Mutating an antibody Fv against coronamic acid synthetase

The binder covers a mixed surface on coronamic acid synthetase from Pseudomonadota. Hydrophobic and aromatic side chains from strands, a loop and a helix form one patch, and beside it lie a polar loop and a helical arginine. Nothing here is measured in a lab: structures and outcomes alike are computed predictions.

Target sequence: MTEQVFRSIDHVAYATRDAARAAAFYEALGFEKIVDAQPIEAFGVHITKLRSPVGEIVELVEPFRDNSVVSRLLLDVEACLYHVAFRVDDMTLAGQALRAQGALTITEPMDIPYPATPAHRTMKASHMYHPSIGLFEITG

Starting antibody Fv: VH: QVQLQESGPGLVKPSQTLSLTCTVSGYYIILFVFINWIRQHPGKGLEWIGYISLQVDTKYNPSLKSRVTISRDTSKNQFSLKLSSVTAADTAVYYCAREFFILFYWGQGTLVTVSS VL: DVVMTQSPLSLPVTLGQPASISCRSSQSNKNKRRSRSVEWFQQRPGQSPRLLIYGDRLMLSGVPDRFSGSGSGTDFTLKISRVEAEDVGVYYCYQSTRRSDTFGQGTKLEIK

Numbering runs sequentially along each chain, without an antibody numbering scheme. Binder residues are marked heavy or light, and all others belong to the target. Each variant is compared with the working design, the best so far.

The heavy p.Phe101Leu + light p.Leu58Thr variant is predicted to lose affinity. Heavy Phe101, in CDR-H3, rests against Val69, Tyr82, Ile106, His127 and Leu135, while light Leu58, in CDR-L2, lies on Phe43 and Thr107. The variant has no reliable pose. Both replacements shrink a hydrophobic side chain, which may loosen the packing, but their effects cannot be separated.

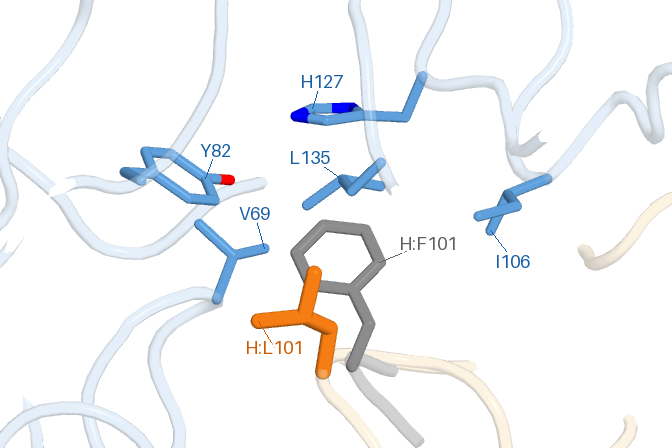
Heavy p.Phe101Leu, overlaid on the earlier pose near Val69, Tyr82, Ile106, His127 and Leu135, with the old side chain gray, the new one orange and target residues blue. Each close-up shows one of several predicted models, with close polar atoms joined by dashes; the text goes by what most predictions agree on, which may be fewer bonds.

With light p.Arg34His, predicted binding holds steady. This CDR-L1 arginine forms a salt bridge with Asp66. Histidine instead lies along Pro63, Phe64 and Arg65 and hydrogen-bonds to the Pro63 backbone, while light Ser35 bonds to the Phe64 backbone. The exchange seems even, and the working design stays.

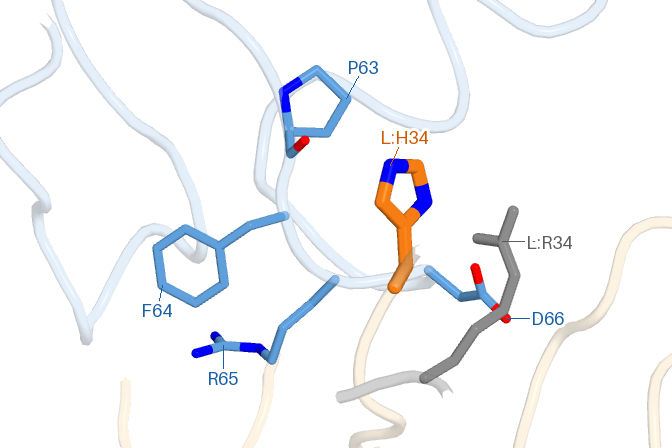
Light p.Arg34His beside Pro63, Phe64, Arg65 and Asp66.

For heavy p.Phe32Trp, the computed verdict is neutral. In CDR-H1, tryptophan keeps phenylalanine's contact with Leu73 and also reaches Leu135. The larger ring fits but brings no evident benefit, so it is not kept.

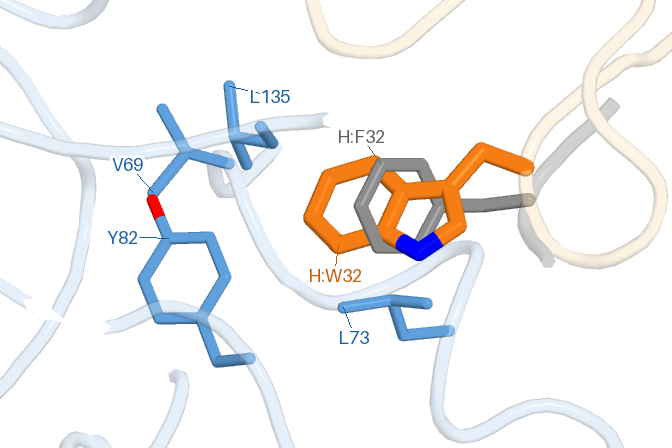
Heavy p.Phe32Trp near Val69, Leu73, Tyr82 and Leu135.

The heavy p.Phe34Tyr variant keeps its predicted affinity. This CDR-H1 ring still sits against Arg72 and Leu75 and now hydrogen-bonds to the Arg72 backbone, while heavy Ile29 meets Tyr129. The new bond may only repay the cost of taking a hydroxyl out of water. Phenylalanine stays.

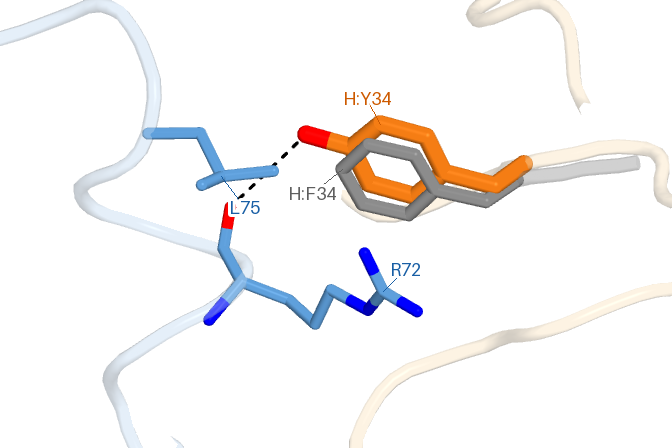
Heavy p.Phe34Tyr beside Arg72 and Leu75.

With light p.Arg36Gly, modelled binding is about unchanged. Another CDR-L1 salt bridge to Asp66 disappears, and glycine only grazes Arg65. This charge pair appears dispensable, though removing it earns no place in the working design.

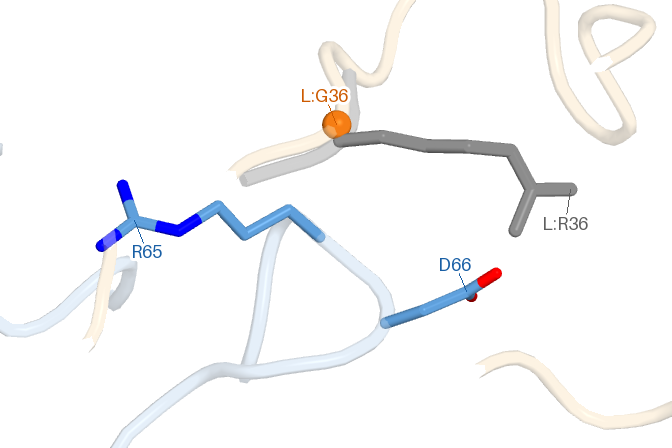
Light p.Arg36Gly near Arg65 and Asp66.

For heavy p.Glu99Tyr, the computed verdict is a gain. The CDR-H3 glutamate lies against Arg72 in a salt bridge, and tyrosine replaces that with packing and a hydrogen bond. Light Tyr54 also bonds to Arg72 but leaves Val69. Heavy Tyr51 loses contact with Arg72, and the positive heavy Lys59 is no longer close to it. An aromatic ring can suit arginine's flat, charged tip, and reduced repulsion may help too. This becomes the working design.

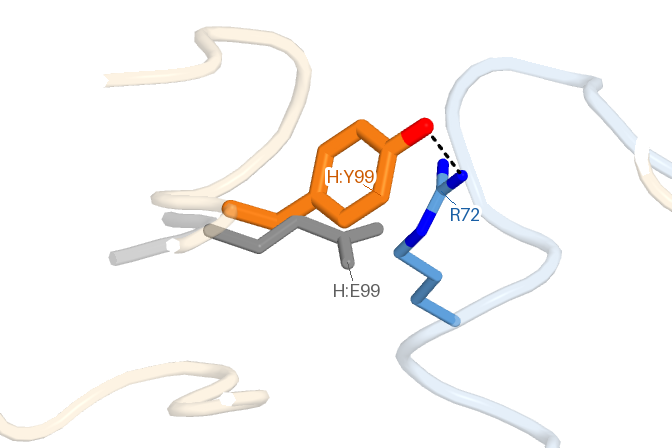
Heavy p.Glu99Tyr beside Arg72.

The heavy p.Phe34Leu + heavy p.Ile102Phe variant is expected to retain its affinity. Heavy Leu34 gives up the hold on Arg72 and Leu75, while heavy Phe102, in CDR-H3, adds His127 and Leu135 to isoleucine's partners, Val69 and Ile106. The pose shifts, with heavy Phe101 moving from Val69 to Leu73. Gains and losses may cancel, and neither mutation is kept.

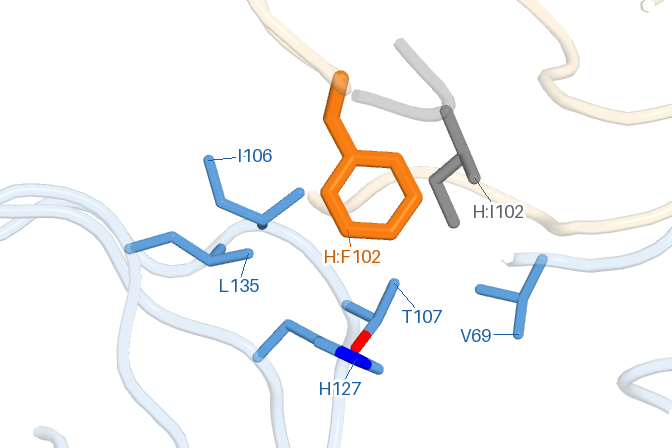
Heavy p.Ile102Phe among Val69, Ile106, Thr107, His127 and Leu135.

With heavy p.Tyr99Leu, predicted binding weakens sharply. Leucine still touches Arg72 but cannot hydrogen-bond to it. Since tyrosine also outperforms glutamate, the position seems to reward a ring and a polar group together, beyond what charge or hydrophobic bulk supplies. Tyrosine stays.

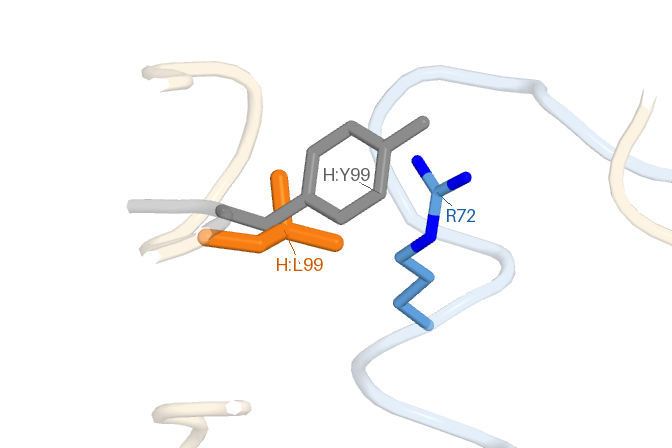
Heavy p.Tyr99Leu beside Arg72.

For heavy p.Tyr27Leu + light p.Tyr54Glu, the computed verdict is a large loss. In the working design, heavy Tyr27 of CDR-H1 covers Tyr129 and Pro131. Light Tyr54, a framework residue, lies against Asn67 and Ser68 and hydrogen-bonds to their backbone and to Arg72. No dependable pose emerges for the variant, so the loss could come from removing either ring, or both.

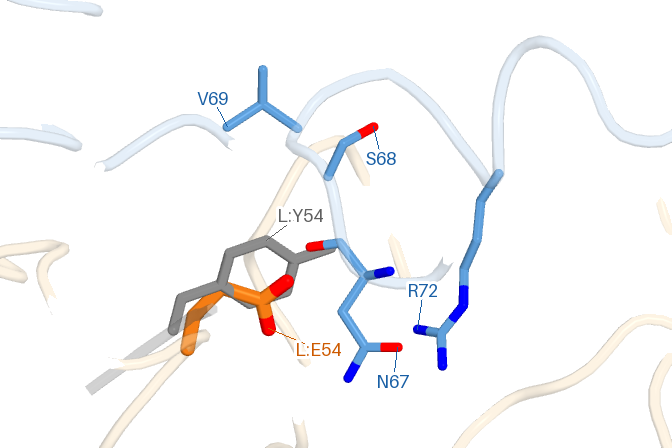
Light p.Tyr54Glu near Asn67, Ser68, Val69 and Arg72.

The heavy p.Phe32His + light p.Arg36Gln variant gains predicted affinity. Heavy His32 keeps the Leu73 contact, hydrogen-bonds to that residue's backbone and reaches Arg72. Light Gln36 gives up the Asp66 salt bridge and only brushes Arg65 and Asp66. Nearby, light Arg34 meets Pro63, and light Ser35 and light Ser37 bond to the backbone of Phe64 and Asn67, respectively, the latter replacing a bond from light Tyr54. A closer fit to this loop may contribute, but neither mutation can be credited alone. Both are carried forward.

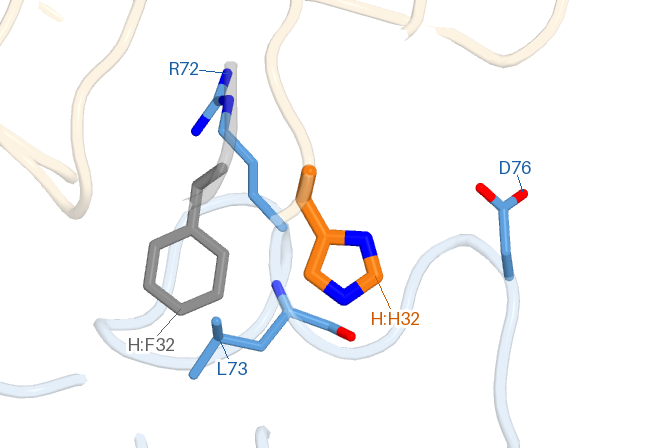
Heavy p.Phe32His near Arg72, Leu73 and Asp76.

With heavy p.Ile102Val + light p.Thr97Ile, modelled binding improves. Heavy Val102 holds Val69 but no longer reaches Ile106. In CDR-L3, light Thr97 has no stable contact, whereas isoleucine settles against Asp66 and Arg72. Light Arg98 also meets Asp66, and heavy His32 leaves Arg72. Charged side chains have carbon segments that can support packing, which may explain the gain, though the mutations are tested only together. Both join the working design.

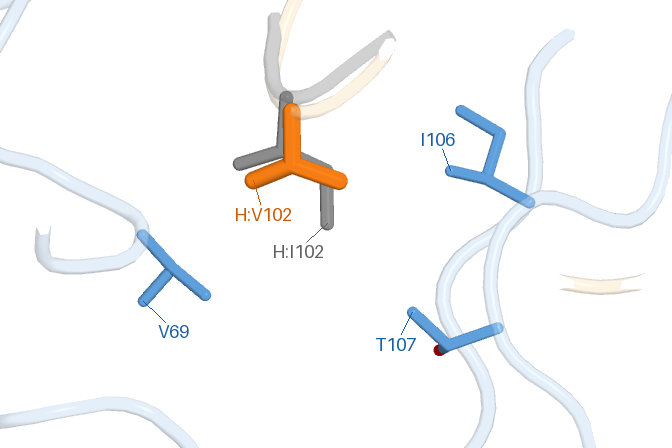
Heavy p.Ile102Val near Val69, Ile106 and Thr107.

For heavy p.Ser53Arg + heavy p.Phe101Glu, the computed verdict is a large loss. Heavy Ser53, in CDR-H2, has no lasting contact, while heavy Phe101 fills the hydrophobic patch. The variant cannot be placed with confidence. A charge in that patch is a plausible cause, though the bulky arginine could also interfere.

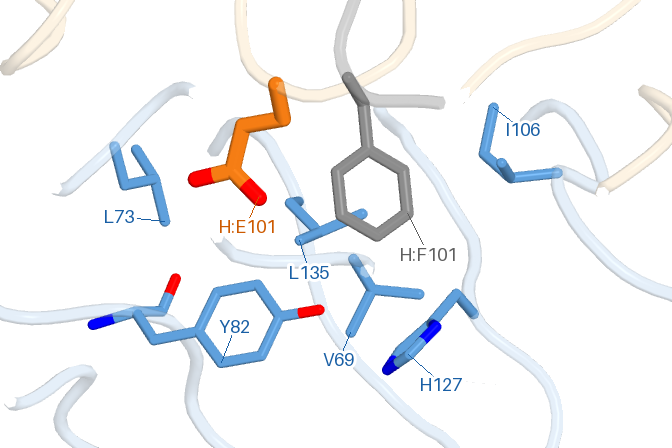
Heavy p.Phe101Glu near Val69, Leu73, Tyr82, Ile106, His127 and Leu135.

The heavy p.Phe100Ile + heavy p.Phe101Glu variant is predicted to lose much of its affinity. In CDR-H3, heavy Ile100 keeps the Tyr129 contact and adds Ile106. Heavy Glu101 stays in the patch and even hydrogen-bonds to Tyr82 and His127, while light Arg34 and light Ser37 lose contacts with Pro63, Arg65 and Asn67. The new bonds probably cannot pay for burying a carboxylate. Every variant lacking heavy Phe101 fares worse, although each carries a second mutation.

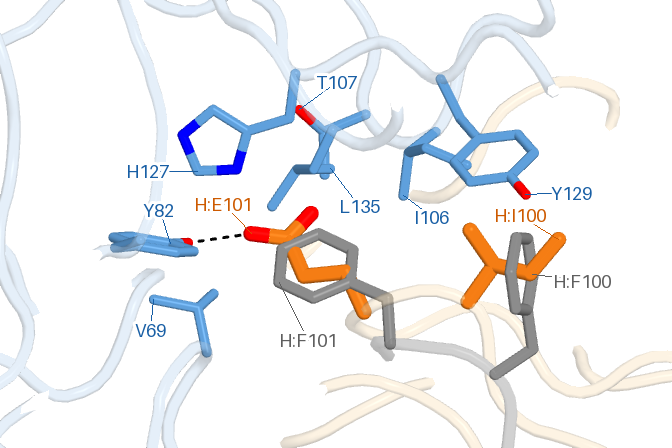
Heavy p.Phe100Ile + heavy p.Phe101Glu among Val69, Tyr82, Ile106, His127, Tyr129 and Leu135.

With heavy p.Tyr28Ile + light p.Ser37Asn, predicted binding weakens. Heavy Tyr28, in CDR-H1, by now only skims Tyr129, and isoleucine makes no steady contact. Light Asn37 still bonds with Asn67 but lacks serine's packing on Arg65. Light Arg34 leaves Pro63 and Phe64, and light Ser35 loses its backbone bond to Phe64. New contacts from light Arg33 to Phe64 and light Met59 to Glu108 apparently fail to compensate. A disturbed CDR-L1 is one possible explanation, and neither mutation is kept.

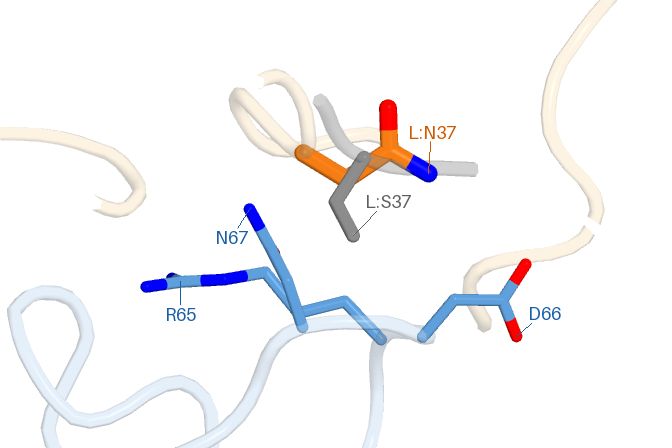
Light p.Ser37Asn beside Arg65, Asp66 and Asn67.

For heavy p.Tyr105Arg, the computed verdict is a loss. This CDR-H3 tyrosine makes only a glancing contact with Leu104, and arginine has no steady partner. Light Ser37 also loses its bond to the Asn67 backbone. These small changes do not clearly explain the result.

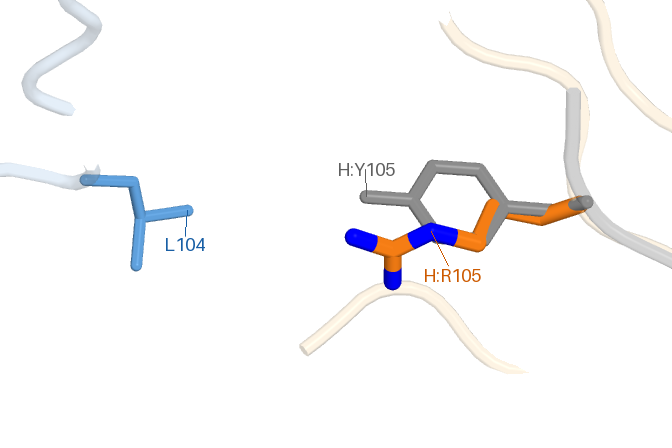
Heavy p.Tyr105Arg near Leu104.

The best design overall carries heavy p.Phe32His + heavy p.Glu99Tyr + heavy p.Ile102Val + light p.Arg36Gln + light p.Thr97Ile. It is predicted to bind far better than the starting Fv, with a confidently modelled interface.

Final antibody Fv: VH: QVQLQESGPGLVKPSQTLSLTCTVSGYYIILHVFINWIRQHPGKGLEWIGYISLQVDTKYNPSLKSRVTISRDTSKNQFSLKLSSVTAADTAVYYCARYFFVLFYWGQGTLVTVSS VL: DVVMTQSPLSLPVTLGQPASISCRSSQSNKNKRRSQSVEWFQQRPGQSPRLLIYGDRLMLSGVPDRFSGSGSGTDFTLKISRVEAEDVGVYYCYQSIRRSDTFGQGTKLEIK

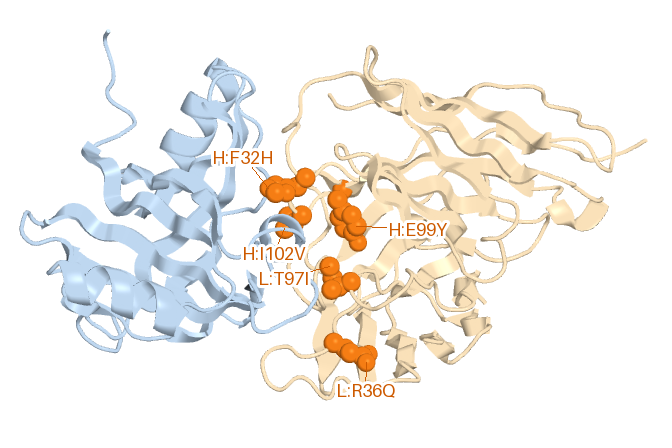
The final complex, with the target pale blue, the binder pale orange and side chains that differ from the start as orange spheres.

Against this target, the predictions favor phenylalanine at heavy 101, set among Val69, Tyr82, Ile106, His127 and Leu135, and a small hydrophobic neighbor at heavy 102. The clearest preference is for tyrosine at heavy 99, packing and hydrogen-bonding against Arg72. Mutations made in pairs also support histidine at heavy 32 against Leu73, isoleucine at light 97 against Asp66 and Arg72, and keeping heavy Tyr27, light Tyr54 and light Leu58.

Along the stretch from Pro63 to Asn67, the predictions favor close backbone hydrogen bonding from light Ser35 and light Ser37, while the starting salt bridges to Asp66 are individually expendable. They argue against a charge in the hydrophobic patch, leucine at heavy 99 and arginine at heavy 105, and against assuming that an extra contact brings a gain.